# Side-chain requirements for an antibody Fv against NapD

The binding site on the chaperone NapD from Telmatospirillum poses a mixed chemical problem. Nonpolar side chains on its strands lie beside aspartates and arginines, so a binder must cover a hydrophobic surface while compensating any charged group that it removes from water. The mutants below explore this problem in an antibody Fv. All structures and effects described are computed predictions, and none has been tested experimentally.

Target sequence: MSPKGPTSVRIGKFVEEEHRRWRDEGANLCGVLVLADPDRAQGVGAALAAMPGIEVHRIEDDGRLIVTIEDTDEEWAGQILTRLPTVEGVLATSLVYHHCE

Starting Fv: VH: QVQLVQSGAEVKKPGESLKISCKGSGYTFTDHWLGWVRQKPGKGLEWVGIILPSFDFIRYSPSFQGLVTFSADKSSSTAYLQWSSLQASDTAIYYCARRKSGLGLGAFAVWGQGTTVTVSS VL: QSVLTQPPSASGTPGQRVTISCSGGSSNKVSNRVNWYQQLPATAPKLLIYNNNERPSGVSDRFSGSKSGTSASLAISGLQSVDEADYFCAAKENSGIRVLFGGGTKLTVL

Predicted structure:
């Protein structure tokens, strides 16, 4: 899984549009790349995995983490996505894909 | 063999633009953090910033924010440092350096030979 | 200018052991893990020690590093004229990716 090219949707606009959909359509799944410093990547992975709705699938040697986010009973995936930058050690995030079912 | 080869020395005047290059070979260029380090004549080392091409991630030192731009051409394994308007205070040697893989604690394990930039009237 | 403080100079004679210090000052924003670089005249820096005391492959065991409290040290045993160089300590910011360098120590071999 790789970061999207120059046509990636801004996270803020994505969240607003998908919040509207969530009310109307159902469950969401987001594929997200998270970047951490390599020295902190394992700790960041553990912190992310402890958050409801998040699964960490892979941690690369350069500090990229491959993550999926699903709705929970309390939050839809977009709200969770907007909180990722506040996790200590996260340098950047990139939405790779989104599915709604 | 891992190598970083930088473009040649530059002599410029204040207000001119400049783009210098750092070509990596012997490794997967996009998967390694590449830093830029400045050394003014007779002075120490200063961290200018860092780029991770695989994520298109760039971080500048606060002292350089807005003064320089990093970029990379992934197909040619080449990173660039550029100024839109040089000042005499930009006179220095500029190094590119690749971070040690894994848990390297920010250590720069491989260095380019440096590009001397001289800015004078 | 630098959060990491080094003496501006050091000297020794061939065969001696020389120690160069690096202290983090009063800042607690900087990692306790210190890296060291050697810069021979008119050349690029070279990684000499990382993680306080680890030598990369190809670095002579005459070079060693240590850390006690906020003070790190680089030691050079069996001093040789080819060791005449500038030596820089460096550490990463705790909460970031930025690297801070010490001001450097010019080592003269007498």
């Amino acid at each position: 899984m790789s970061p999207k090219g120059p046509t990636s949707v801004r996270i803020g606009k994505f969240v607003e549009e998908e919040h509207r959909r969530w009310r109307d359509e159902g469950a969401n799944l987001c594929g997200v790349l998270v970047l951490a410093d390599p020295d902190r990547a394992q700790g960041v992975g553990a912190a992310l995995a402890a958050m409801p709705g998040i699964e960490v699938h892979r941690i690369e040697d350069d500090g990229r983490l491959i993550v999926t986010i699903e709705d929970t009973d309390e939050e839809w995936a977009g709200q969770i996505l907007t909180r990722l930058p506040t996790v200590e050690g996260v340098l950047a995030t990139s939405l790779v894909y989104h599915h709604c079912e | 063999q891992v190598q970083l080869v930088q473009s040649g020395a530059e002599v410029k005047k204040p207000g001119e633009s400049l783009k210098i290059s750092c070509k990596g070979s012997g490794y997967t260029f996009t998967d390694h953090w590449l830093g830029w380090v400045r050394q003014k004549p007779g002075k120490g080392l200063e961290w200018v910033g860092i780029i991770l091409p695989s994520f298109d991630f760039i971080r500048y030192s606060p002292s350089f924010q807005g003064l320089v731009t990093f970029s990379a051409d992934k197909s040619s394994s080449t990173a660039y440092l550029q100024w839109s308007s040089l000042q005499a205070s930009d006179t220095a040697i500029y190094y590119c350096a690749r971070r040690k893989s894994g848990l390297g604690l920010g250590a720069f394990a491989v260095w380019g030979q440096g590009t001397t930039v001289t800015v004078s009237s | 200018q630098s959060v990491l403080t080094q003496p501006p100079s050091a000297s020794g004679t061939p065969g001696q052991r020389v120690t160069i210090s690096c202290s983090g000052g009063s800042s607690n924003k900087v990692s306790n893990r210190v890296n060291w670089y050697q810069q021979l005249p008119a050349t690029a820096p070279k990684l000499l020690i990382y993680n306080n005391n680890e030598r990369p492959s190809g670095v002579s065991d005459r070079f060693s590093g240590s850390k006690s409290g906020t003070s790190a040290s680089l030691a050079i045993s069996g001093l040789q004229s080819v060791d005449e160089a500038d030596y820089f300590c460096a550490a990463k910011e705790n909460s970031g990716i930025r690297v801070l360098f010490g001001g450097g120590t010019k080592l003269t071999v007498l």

Binder residues carry the prefix H: or L: for the heavy or light chain, and unprefixed residues belong to NapD. Numbering is sequential along each chain. Each mutant is made from, and compared with, the best design so far, called the reference.

## The polar rim and hydrophobic centre

The mutation H:D31N is predicted to be strongly destabilizing for binding. In the reference, H:D31 of CDR-H1 forms a salt bridge with R64 while lying near the like charge of D62. The mutant cannot be placed reliably on NapD. Asparagine keeps the shape but removes the charge, which suggests that the salt bridge outweighs the repulsion.

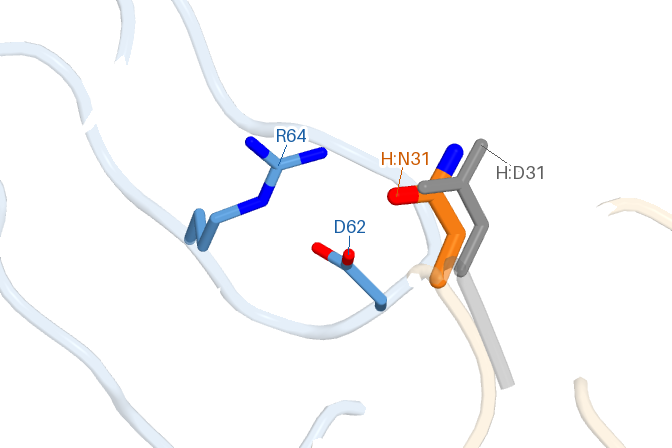
H:D31N is overlaid on the reference pose near D62 and R64, with the old side chain gray, the new one orange and target residues blue. Each close-up shows one of several predicted models, with close polar atoms joined by dashes; the text goes by what most predictions agree on, which may be fewer bonds.

For H:F57Q, the model expects binding to fall sharply. This CDR-H2 phenylalanine rests against the strand residues L35, L91 and A92. Glutamine yields no dependable complex, plausibly because a polar amide is a poor cover for nonpolar groups.

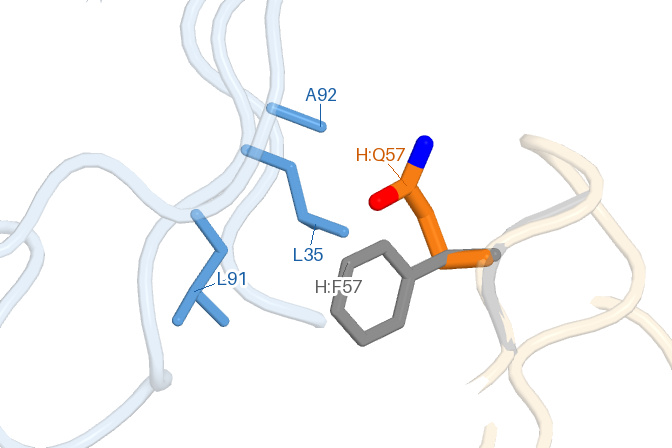
H:F57Q is overlaid on the reference pose with L35, L91 and A92.

With H:G104K, predicted affinity falls steeply, and the binding geometry becomes uncertain. H:G104 of CDR-H3 hydrogen-bonds to D39 through its backbone. Although lysine might seem suited to an acidic neighbour, its long side chain may obstruct this close approach.

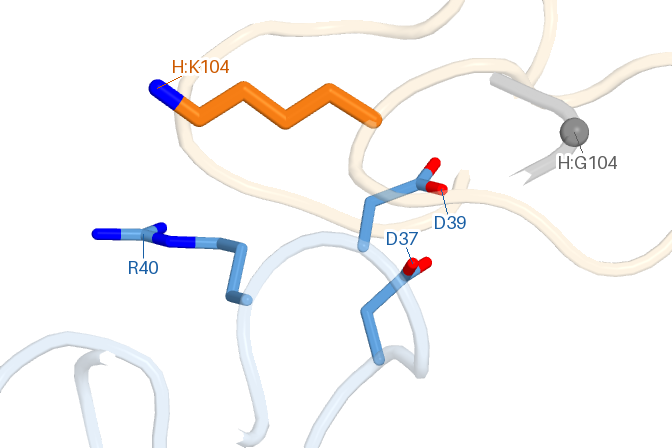
H:G104K is superimposed on the reference pose beside D37, D39 and R40.

Computed affinity after H:W33L/H:L52V stands far below that of the reference. H:W33 contacts L35, P38 and L91 and hydrogen-bonds to the D62 backbone, while H:L52 lies against L35 and D62. No reliable arrangement emerges for the mutant. Shrinking both residues probably leaves the centre underfilled, though their contributions cannot be separated.

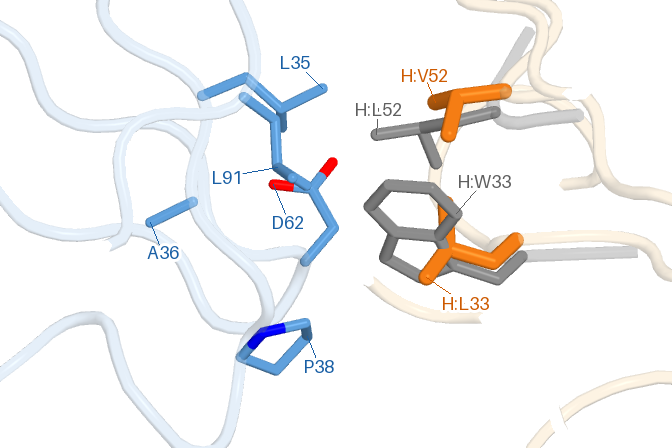
H:W33L/H:L52V is overlaid on the reference pose with L35, P38, D62 and L91.

## CDR-L3 and the CDR-H1 tryptophan

Relative to the reference, L:N94R is predicted to make the Fv a much poorer binder, with no well-defined position on NapD. L:N94 of CDR-L3 only grazes R40, so lost contact hardly explains the result. Repulsion between the two arginines is one possibility.

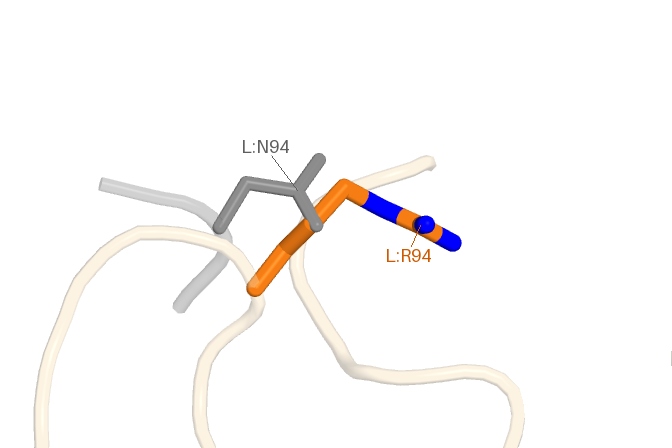
L:N94R is shown with no target residue close enough to be drawn.

The pair L:K92R/L:I97G is computed to destabilize binding severely, leaving the new contacts unresolved. L:K92 forms salt bridges with D37 and D39, and L:I97 lightly brushes D37 and L91. Arginine preserves the charge but changes its geometry, while glycine removes a side chain and may loosen the loop. Either could be responsible.

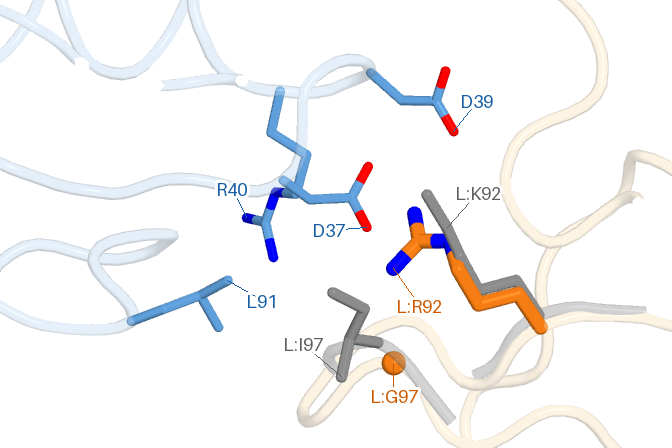
L:K92R/L:I97G is superimposed on the reference pose with D37, D39, R40 and L91.

For H:W33F, binding is expected to drop greatly, and the model settles on no convincing complex. Phenylalanine remains aromatic, but offers less surface to L35, P38 and L91 and has no ring NH to donate to the D62 backbone. Aromatic character alone therefore appears insufficient.

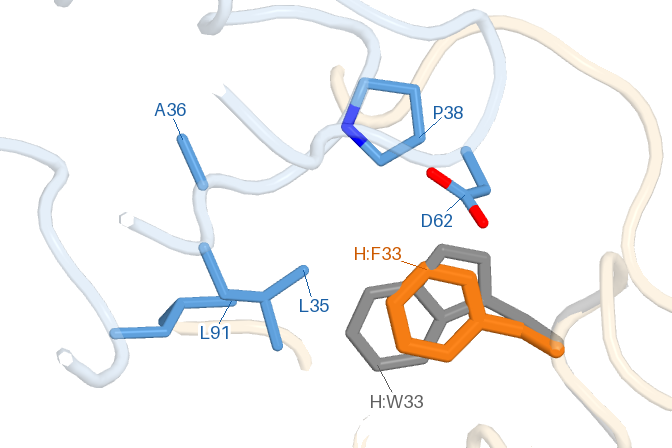
H:W33F is overlaid on the reference pose beside L35, P38, D62 and L91.

## The CDR-H3 glycines and the CDR-H2 face

With H:G102P, modelled affinity falls sharply. H:G102 makes only glancing contact with P38, D39 and D61, and the mutant has no trustworthy placement, so contacts offer little explanation. Proline may forbid a backbone conformation that glycine allows.

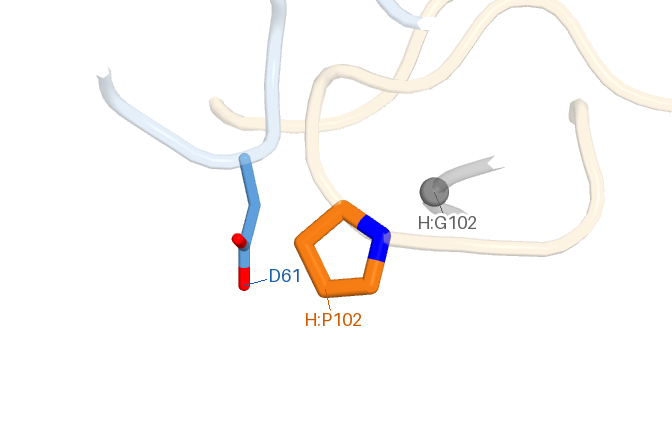
H:G102P is overlaid on the reference pose near D61.

Predicted affinity after H:F55K lies far below that of the reference. H:F55 spreads across the strands, touching L33, L35, R64, A92, T93 and S94. The lysine contacts cannot be assigned, but the mutation plausibly both uncovers this surface and brings a positive charge close to R64.

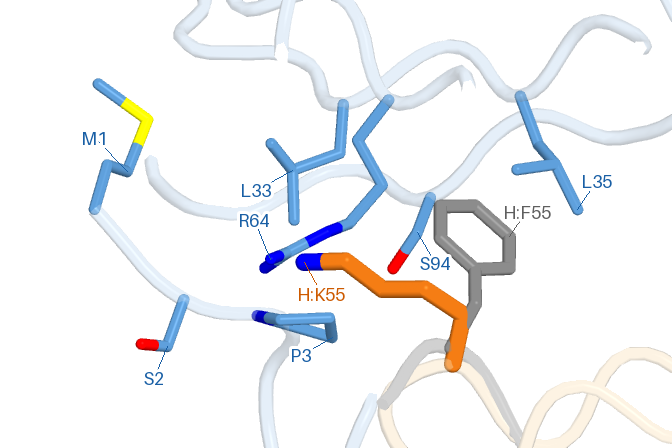
H:F55K is superimposed on the reference pose with L33, L35, R64 and S94.

Compared with the reference, H:G102Y/H:G106Y is expected to give a much poorer binder. Both glycines skim D39, and H:G102 also approaches P38 and D61. The mutant's binding mode is unresolved, and two bulky rings may crowd or reshape CDR-H3.

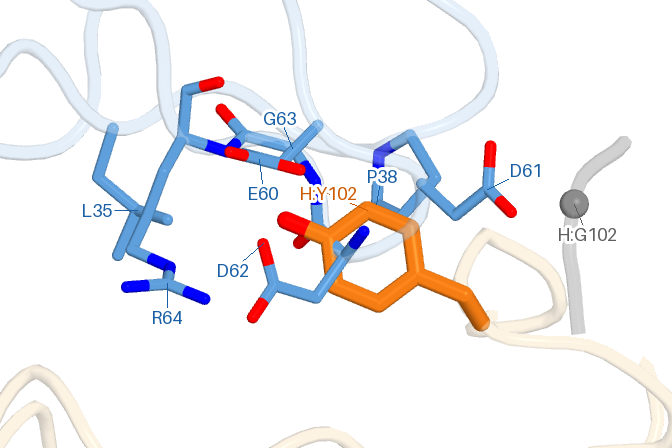
H:G102Y is overlaid on the reference pose with P38, D61, D62 and R64.

The prediction for H:L52I/H:F57L is a large destabilization of binding. The original residues meet over L35, with H:L52 also reaching D62 and H:F57 covering L91 and A92. Both replacements are hydrophobic, yet no secure complex results, suggesting that shape matters at one or both positions.

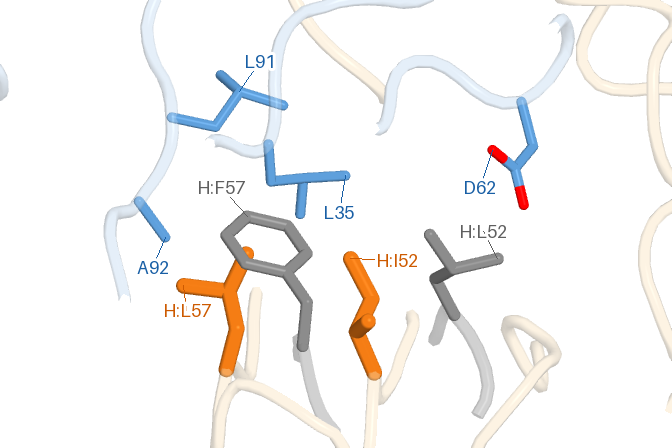
H:L52I/H:F57L is shown with L35, D62, L91 and A92.

For H:F55L/L:N94I, the model expects binding to fall steeply and cannot orient the Fv with confidence. Leucine would cover less of the strand surface than phenylalanine, and isoleucine puts a nonpolar group where asparagine skirts R40. The loss cannot be assigned to either alone.

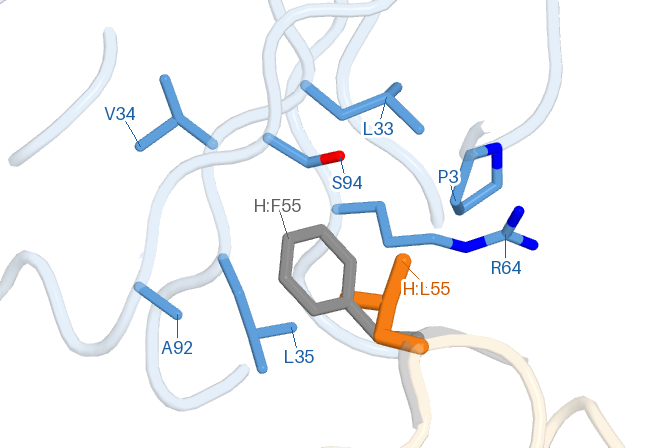
H:F55L is overlaid on the reference pose with L33, L35, R64 and A92.

With H:F55E, predicted affinity falls, though less than with lysine. Glutamate still touches L33 and R64 but gives up L35, A92, T93 and S94, and the neighbouring H:S54 loses its hydrogen bond to D62. A negative charge is probably better tolerated beside R64, without replacing the coverage of the ring. The starting design remains the reference.

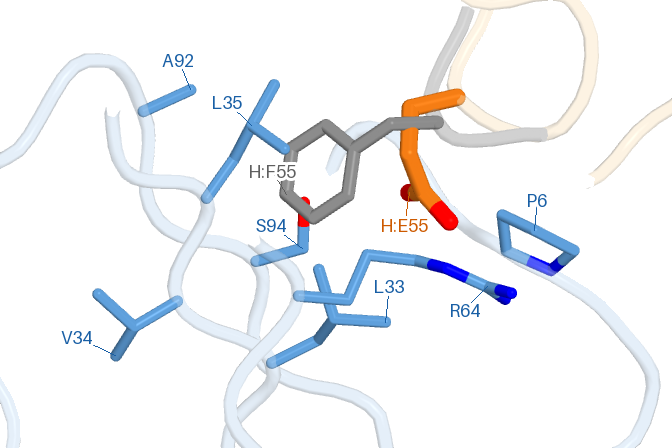
H:F55E is shown with L33, L35, R64, A92 and S94.

## CDR-H3 at the target helix and the adjoining light chain

Computed affinity after H:L103P stands above that of the reference. Leucine contacts D39, whereas proline lies against both P38 and D39 in the target helix. Its compact ring may fit this surface better and restrain the loop in a suitable conformation. This mutant becomes the reference.

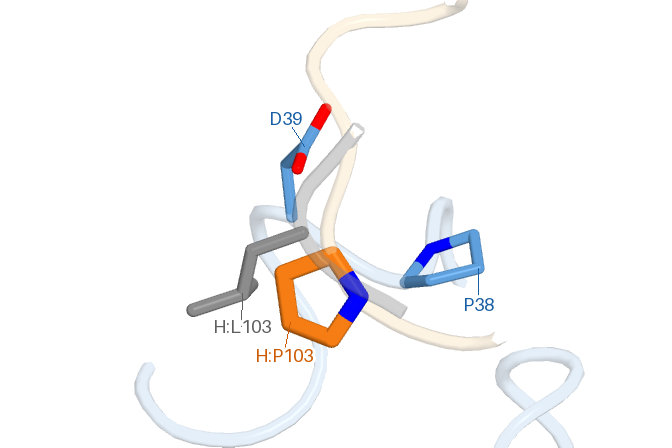
H:L103P is shown against P38 and D39.

Relative to this reference, H:G102K/L:I97M makes a much poorer predicted binder and is not retained. H:G102 has marginal contact with P38 and D61, as L:I97 does with D37 and L91, and the mutant gives no interpretable complex. The result fits a preference for glycine at H:G102 despite the nearby acid, although methionine may also contribute.

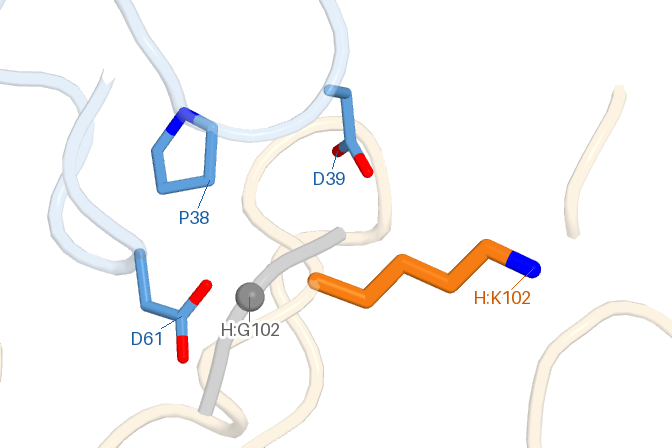
H:G102K is superimposed on the reference pose with P38, D39 and D61.

The pair H:G104S/L:N32D is predicted to be stabilizing for binding. H:S104 keeps the backbone hydrogen bond to D39, suggesting room for a small side chain where lysine is disfavoured. Neither L:N32 nor L:D32, in CDR-L1, touches NapD consistently, but L:I97 now settles against D37 and L91. The benefit may thus be indirect, and neither mutation can be credited alone. Both are carried forward.

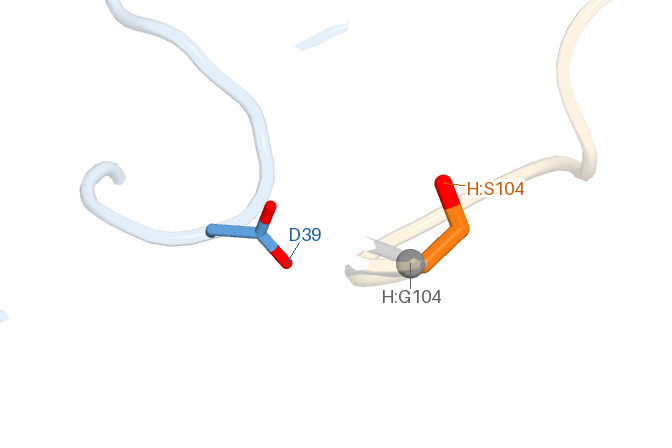
H:G104S is shown beside D39.

## The assembled interface

The best design combines H:L103P/H:G104S/L:N32D. It is predicted to bind far better than the starting Fv, with moderate confidence in the modelled interface.

Final Fv: VH: QVQLVQSGAEVKKPGESLKISCKGSGYTFTDHWLGWVRQKPGKGLEWVGIILPSFDFIRYSPSFQGLVTFSADKSSSTAYLQWSSLQASDTAIYYCARRKSGPSLGAFAVWGQGTTVTVSS VL: QSVLTQPPSASGTPGQRVTISCSGGSSNKVSDRVNWYQQLPATAPKLLIYNNNERPSGVSDRFSGSKSGTSASLAISGLQSVDEADYFCAAKENSGIRVLFGGGTKLTVL

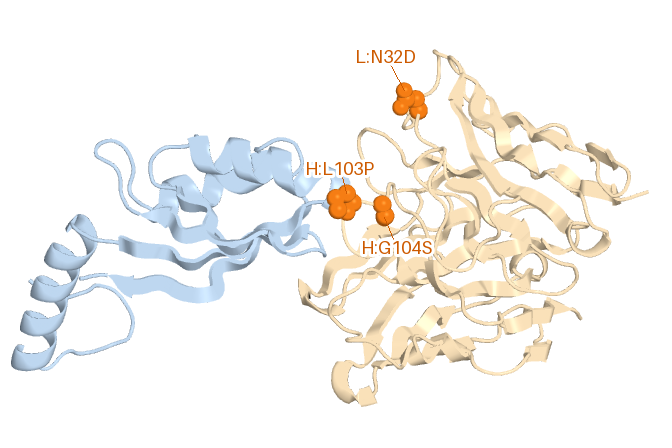
The whole final complex is shown with NapD pale blue, the Fv pale orange and side chains that differ from the start as orange spheres.

The predictions favour a large aromatic cover for the strand surface around L35 and L91, supplied by H:W33, H:F55 and H:F57 with H:L52 alongside. Around this centre they favour complementary charge, with H:D31 facing R64 and L:K92 facing D37 and D39. H:R99 pairs with D37 and H:S54 hydrogen-bonds to D62, although neither is varied here.

Near the helix, the predictions favour a compact CDR-H3 that binds largely through its backbone. In the final model, H:G102 hydrogen-bonds to the D61 backbone, H:P103 rests on P38 and D39, and the backbones of H:S104 and H:L105 engage D39. The serine is supported only in combination with L:D32. The changes to avoid are smaller or polar replacements for the aromatics, loss of charge at H:D31, arginine at L:N94, proline at H:G102, lysine at H:S104 and, probably, bulky side chains in place of the CDR-H3 glycines.